How does a protein get hold of a surface made of short strands and proline-bearing loops, where oily side chains lie beside charged ones? That is the problem posed by this site on the biotin carboxyl carrier protein of acetyl-CoA carboxylase from Actinomycetes.

The target sequence is: MADILSPLPGIFYRSPSPDKPAFAVPGDIITVGQTLGMVEIMKQFSEVRSDVAGTLVSFSVDDTGTVDPGDVIATITEA

The starting design, a 67-residue helical minibinder, is: KKVTRADLEEVARRVLKRTRGDERQLNAFFRQGERDFADAIVDDLYDVFVEFDPRLRRKKEEYLARR

Here is the predicted structure of the unmutated complex.
């Protein structure tokens, strides 16, 4: 299993906006570079992308949850 | 939208607190910021970081060389 860490502090969002579907949900097949969510910091948005391919197992941070550098955001079972 | 000095200081404080003693995480932060933020914001961010921790002057200099 591979953990996807946040490099940035901020607020984590699972979807591009409140009324749109999440970028990914547990069970989804994830490709390298695929967006899993966004972190809002300094009124800017930065995409959180997977650096591995596999199956998304879970998110460790709730939607709208606070993250800091090094926090696990998601866990992927590598392909 | 304008990024304020207070915004930059808050980021620097949180990052330095969480990455103390962990060069890999600090590097990951700057890599992401250099990729995702406007050049002017990254420039200002490095300035604030060096003010908070003068040991980071070399990291700023390396950034400026590759920019």
């Amino acid at each position: 299993m591979a953990d996807i860490l946040s490099p940035l502090p901020g607020i984590f969002y699972r979807s591009p906006s409140p009324d749109k579907p999440a970028f990914a949900v547990p069970g989804d097949i994830i490709t390298v570079g695929q967006t899993l969510g966004m972190v809002e910091i300094m009124k800017q948005f930065s995409e959180v992308r997977s650096d591995v391919a596999g199956t998304l197992v879970s998110f460790s941070v709730d939607d709208t949850g606070t993250v800091d550098p090094g926090d696990v955001i998601a866990t992927i079972t590598e392909a | 939208k304008k990024v304020t000095r207070a915004d930059l200081e808050e980021v620097a404080r949180r990052v330095l607190k969480r990455t103390r003693g962990d060069e890999r995480q600090l590097n990951a932060f700057f890599r992401q910021g250099e990729r995702d933020f406007a050049d002017a914001i990254v420039d200002d961010l490095y300035d604030v970081f060096v003010e908070f921790d003068p040991r980071l002057r070399r990291k700023k200099e390396e950034y400026l060389a590759r920019r």

All structures and binding effects here are computed predictions, not measurements. Each round alters the baseline, the best design so far.

Binder Arg18, in helix 1, lies against target Asp68 and Pro69 and forms salt bridges with Asp68 and Asp71. Is predicted binding worse or better with arginine 18 to alanine? Better, and this becomes the baseline. Ala18 gives up the bridges but still touches Asp68 and Pro69, while binder Thr19 reaches Pro69. Exposed salt bridges may be worth little here, since water competes for the charges.

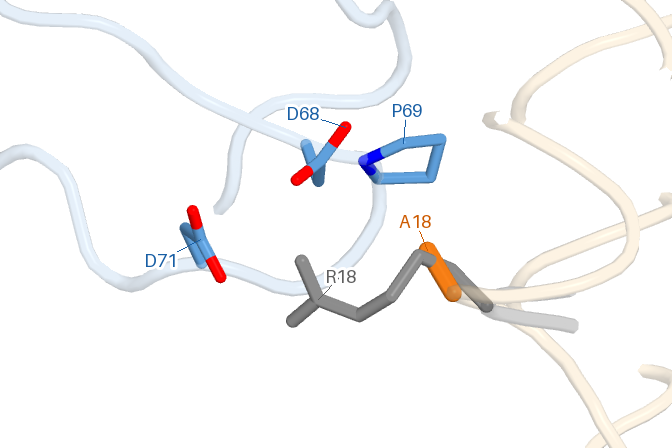
Arginine 18 to alanine, with the old side chain gray, the new one orange, and target Asp68, Pro69 and Asp71 blue. In every panel, a dashed line is a polar contact in that particular model; the description keeps to bonds found in a majority of the models.

Binder Phe37, in the loop after helix 2, rests on target Ile41 and Met42. Does phenylalanine 37 to threonine weaken or strengthen the predicted grip? It weakens it greatly. No reliable bound arrangement emerges, perhaps because a small polar side chain cannot cover this oily patch.

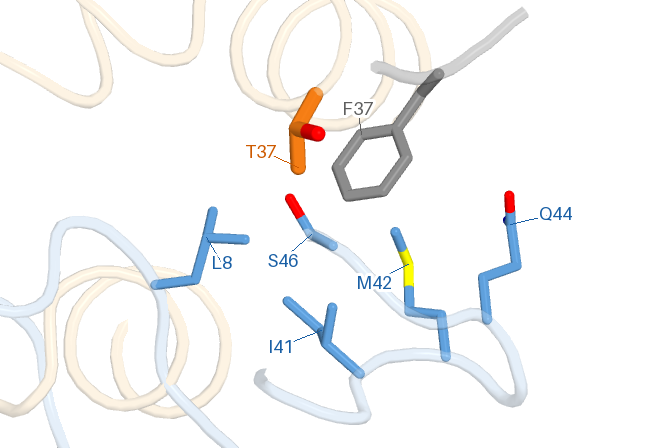
Phenylalanine 37 to threonine, overlaid on the earlier design's pose, near target Ile41 and Met42.

Binder Gln32, in helix 2, touches target Pro7 and Leu8 and hydrogen-bonds to Ser46 and the Glu47 backbone. Does glutamine 32 to methionine improve predicted binding? No, it makes it far worse. The binder's placement becomes uncertain, probably because methionine cannot replace the amide's hydrogen bonds.

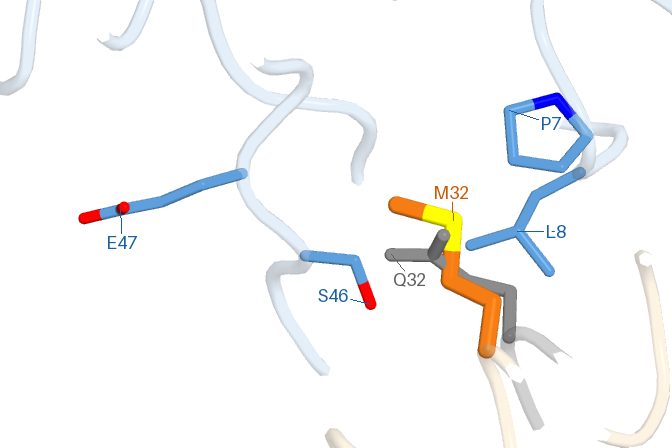
Glutamine 32 to methionine, with target Pro7, Leu8, Ser46 and Glu47.

Binder Arg14, in helix 1, meets target Pro9, hydrogen-bonds to the Val67 backbone and forms a salt bridge with Asp68. Is predicted binding diminished in the arginine 14 to histidine variant? Yes. Histidine touches Pro9 and hydrogen-bonds to Asp68, but, being shorter and mostly neutral, seems unable to supply the backbone bond or the charge pair.

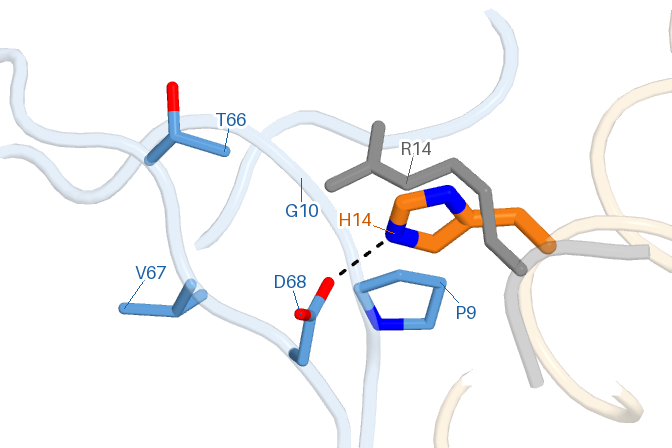
Arginine 14 to histidine, near target Pro9, Val67 and Asp68.

Back at the binder ring covering target Ile41 and Met42, how is predicted binding affected by phenylalanine 37 to tyrosine? Negatively. Tyrosine meets Met42 and Gln44 but leaves Ile41, and binder Asp7 loses its salt bridge to target Lys43. The added hydroxyl may displace the ring.

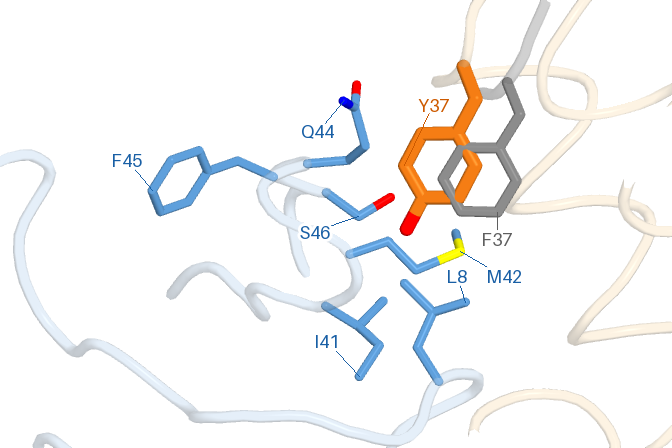
Phenylalanine 37 to tyrosine, beside target Ile41, Met42 and Gln44.

Binder Phe29, in helix 2, sits on target Leu8 and Pro9. Would you say phenylalanine 29 to valine hurts or helps predicted binding? It hurts badly. Valine touches target Pro69 instead; binder Gln25 gains a hydrogen bond to that proline's backbone, while binder Thr19 loses touch with it. Valine is probably too short to replace the ring.

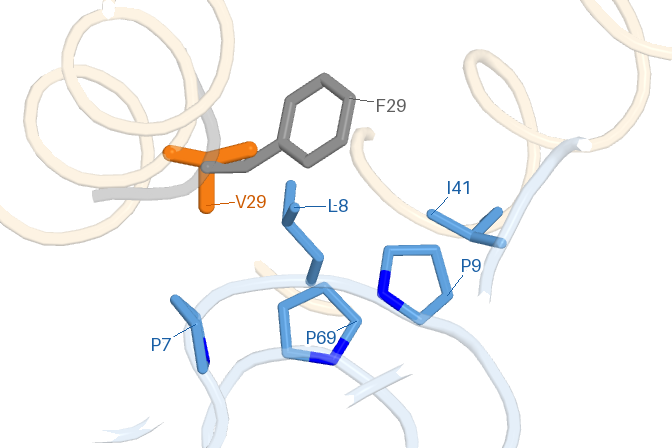
Phenylalanine 29 to valine, with target Leu8, Pro9 and Pro69.

At the same spot over target Leu8 and Pro9, is predicted binding worse or better with phenylalanine 29 to tryptophan? Far worse. The complex cannot be modelled with confidence. Taken with valine, this suggests a space closely matched to phenylalanine.

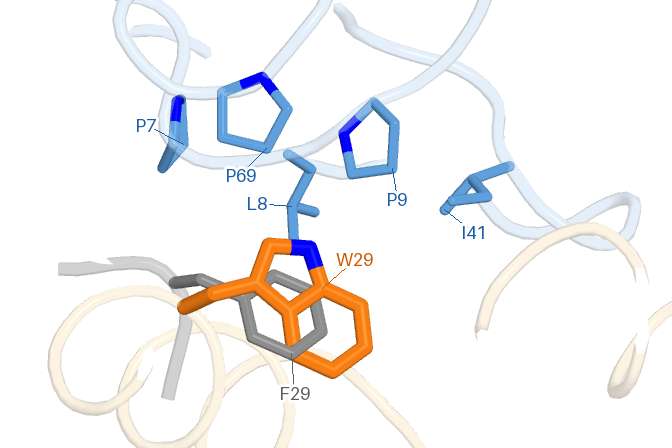
Phenylalanine 29 to tryptophan, near target Leu8 and Pro9.

Binder Gly33, in helix 2, has no consistent contact with the target. Does glycine 33 to valine weaken or strengthen the modelled grip? It strengthens it greatly, and Val33 joins Ala18 in the baseline. Valine only grazes target Leu8 and Met42, but the backbones of binder Lys2 and Asp36 gain hydrogen bonds to target Lys43 and Gln44, respectively. Replacing flexible glycine may steady this region or fill a small gap.

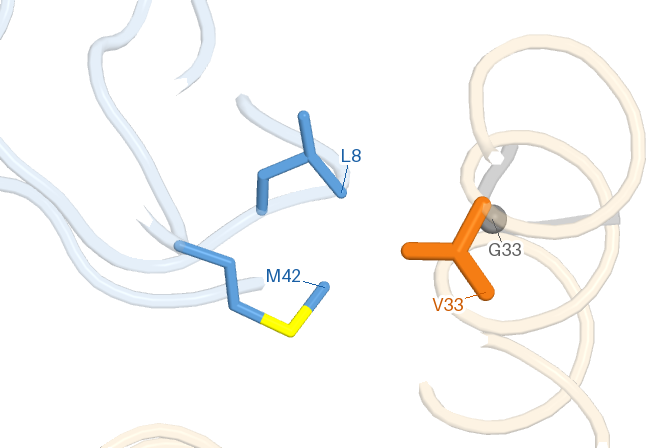
Glycine 33 to valine, with target Leu8 and Met42.

Binder Ala18 lies against target Asp68 and Pro69. Does alanine 18 to leucine improve predicted binding? No, it makes it far worse. Leucine touches the same pair, while binder Asp36 loses its bond to target Gln44. Its branched shape may shift the binder, though the local contacts do not explain the loss.

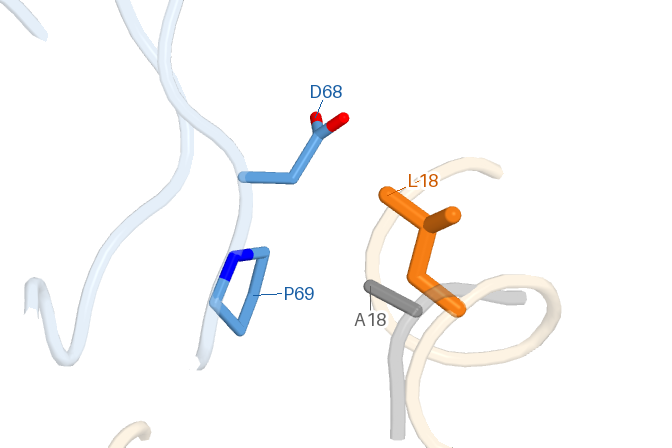
Alanine 18 to leucine, beside target Asp68 and Pro69.

Binder Lys1, at the chain's tip, brushes target Lys43, and binder Gln25, in helix 2, rests on target Gly70. Is predicted binding diminished with both lysine 1 to serine and glutamine 25 to leucine? No, it is enhanced, and both enter the baseline. Each keeps its predecessor's contact, while binder Thr19 leaves target Pro69. Leucine may suit the helix and the flat glycine surface, but neither mutation can be credited alone.

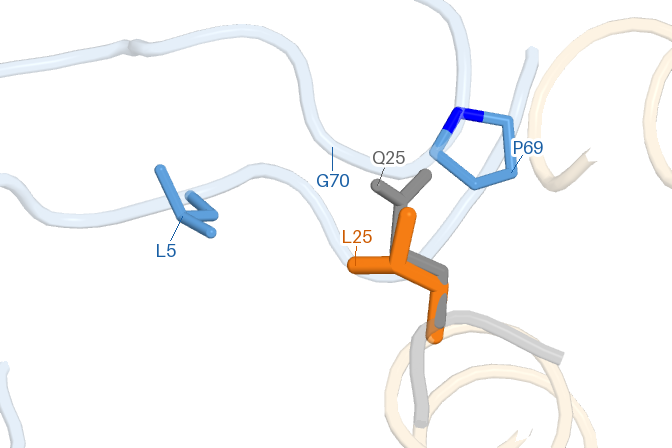
Glutamine 25 to leucine, with target Leu5, Pro69 and Gly70.

Binder Lys2 hydrogen-bonds through its backbone to target Lys43, and binder Val33 skims target Leu8 and Met42. How is predicted binding affected by lysine 2 to histidine plus valine 33 to glycine? Negatively. His2 merely brushes Lys43, Gly33 makes no lasting contact, and binder Asp36 loses its bond to target Gln44, although binder Phe37 reaches target Leu8. This fits valine's earlier benefit, but histidine may share the blame.

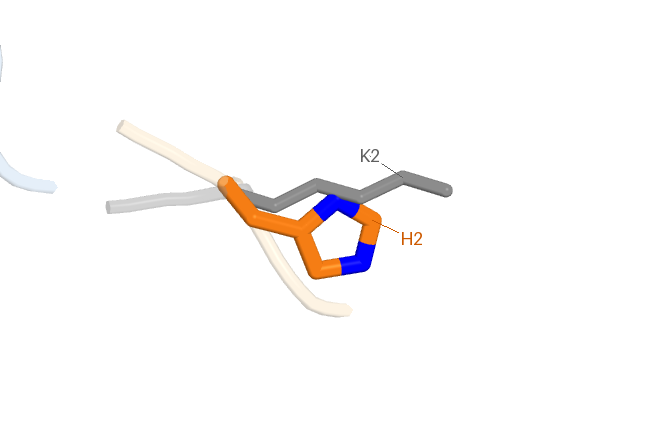
Lysine 2 to histidine, with no target residue near enough to draw.

Binder Phe37 now covers target Ile41, Met42 and Gln44. Would you say phenylalanine 37 to tryptophan hurts or helps predicted binding? It hurts. Tryptophan keeps those partners, adds target Leu8 and hydrogen-bonds to Ser46, and packing shifts elsewhere. However, binder Lys2 and Asp7 both lose their bonds to target Lys43, so accommodating the larger ring appears to cost more than it earns.

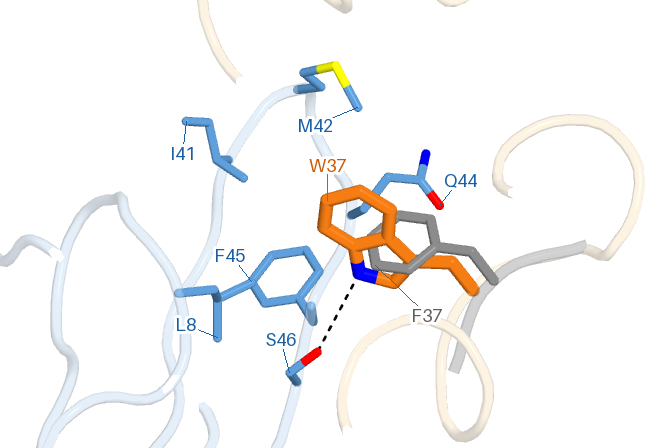
Phenylalanine 37 to tryptophan, among target Leu8, Ile41, Met42, Gln44 and Ser46.

Binder Ser1 grazes target Lys43, and binder Val15, in helix 1, presses on target Pro9. Is predicted binding worse or better with serine 1 to tryptophan and valine 15 to methionine? Far worse. Trp1 finds no stable partner, Met15 touches Pro9 and joins binder Thr19 on target Pro69, and binder Asp36 loses its bond to target Gln44. Crowding at position 15 is plausible, but the mutations are not tested separately.

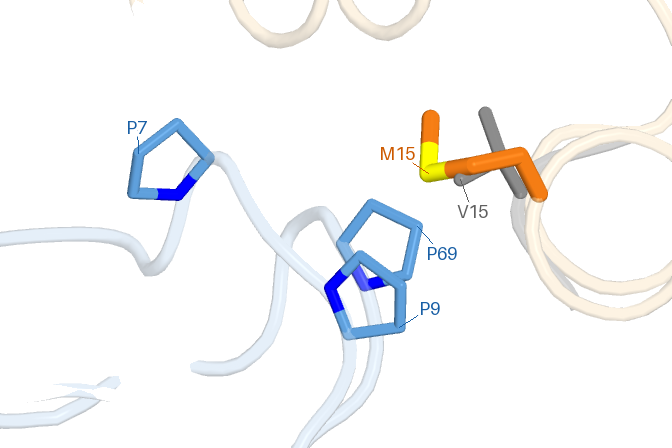
Valine 15 to methionine, near target Pro7, Pro9 and Pro69.

In the current baseline, binder Ala18 touches only target Asp68. Does alanine 18 to arginine weaken or strengthen the predicted grip? Neither; it is essentially unchanged, and alanine stays. The salt bridges to target Asp68 and Asp71 return, and binder Arg18 and Thr19 both meet target Pro69. Again the bridges seem to bring no net gain, though alanine's earlier advantage apparently depends on the rest of the binder.

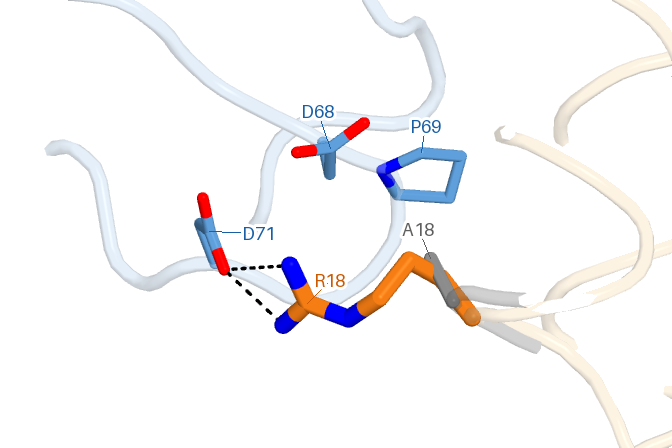
Alanine 18 to arginine, with target Asp68, Pro69 and Asp71.

Where binder Val15 meets target Pro9, does valine 15 to isoleucine improve predicted binding? No, it makes it far worse. Isoleucine keeps Pro9 and adds target Pro69. These contacts do not explain so large a drop, though a tight fit might leave no room for another carbon.

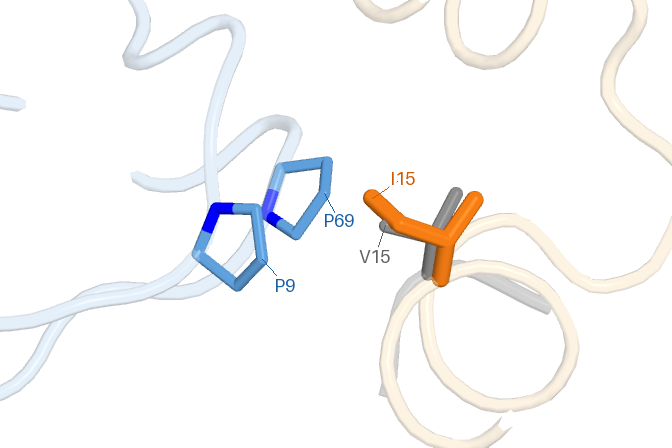
Valine 15 to isoleucine, beside target Pro9 and Pro69.

At that same contact with target Pro9, is predicted binding diminished in the valine 15 to tryptophan variant? Yes, severely. Tryptophan leaves Pro9 for target Pro69, which binder Thr19 also touches. All the larger residues tried here fare badly, which suggests a size limit.

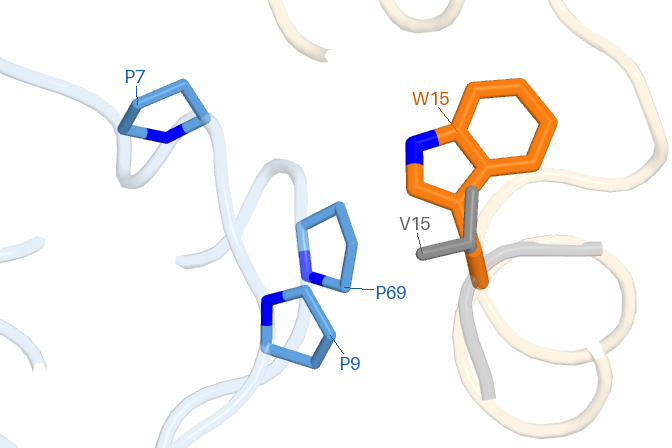
Valine 15 to tryptophan, with target Pro7, Pro9 and Pro69.

The best design overall carries lysine 1 to serine, arginine 18 to alanine, glutamine 25 to leucine and glycine 33 to valine. It is predicted to bind far better than the start, with a confidently modelled interface.

Its sequence is: SKVTRADLEEVARRVLKATRGDERLLNAFFRQVERDFADAIVDDLYDVFVEFDPRLRRKKEEYLARR

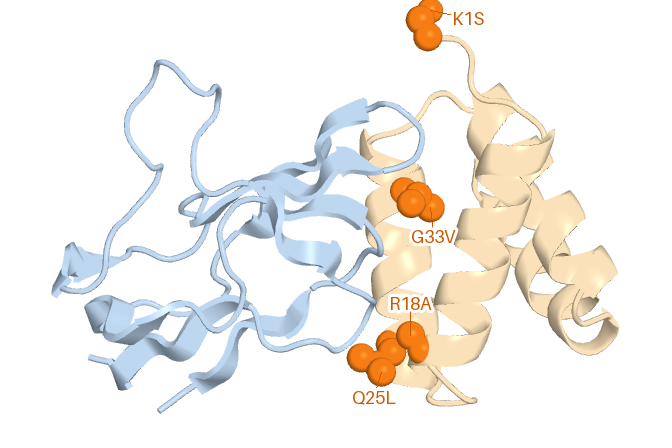
The final complex, with the target pale blue, the binder pale orange, and side chains that differ from the start as orange spheres.

What, then, does this target want? The predictions favor closely sized nonpolar side chains: binder Val15 on target Pro9, binder Phe29 on target Leu8 and Pro9, and binder Phe37 on target Ile41 and Met42. The binder's Val3, Val11, Ile41 and Leu45 also surround that methionine. They favor polar groups that reach the target's backbone, as binder Arg14 and Gln32 do, and valine over glycine at binder position 33. Alanine or arginine serves at binder position 18, and Leu25 is favored in company with Ser1.

They argue against leucine at binder position 18, enlarging Val15, or exchanging either interface phenylalanine for something smaller, larger or more polar. Extra contacts alone do not promise better predicted binding, especially when bonds to target Lys43 or Gln44 are lost along the way.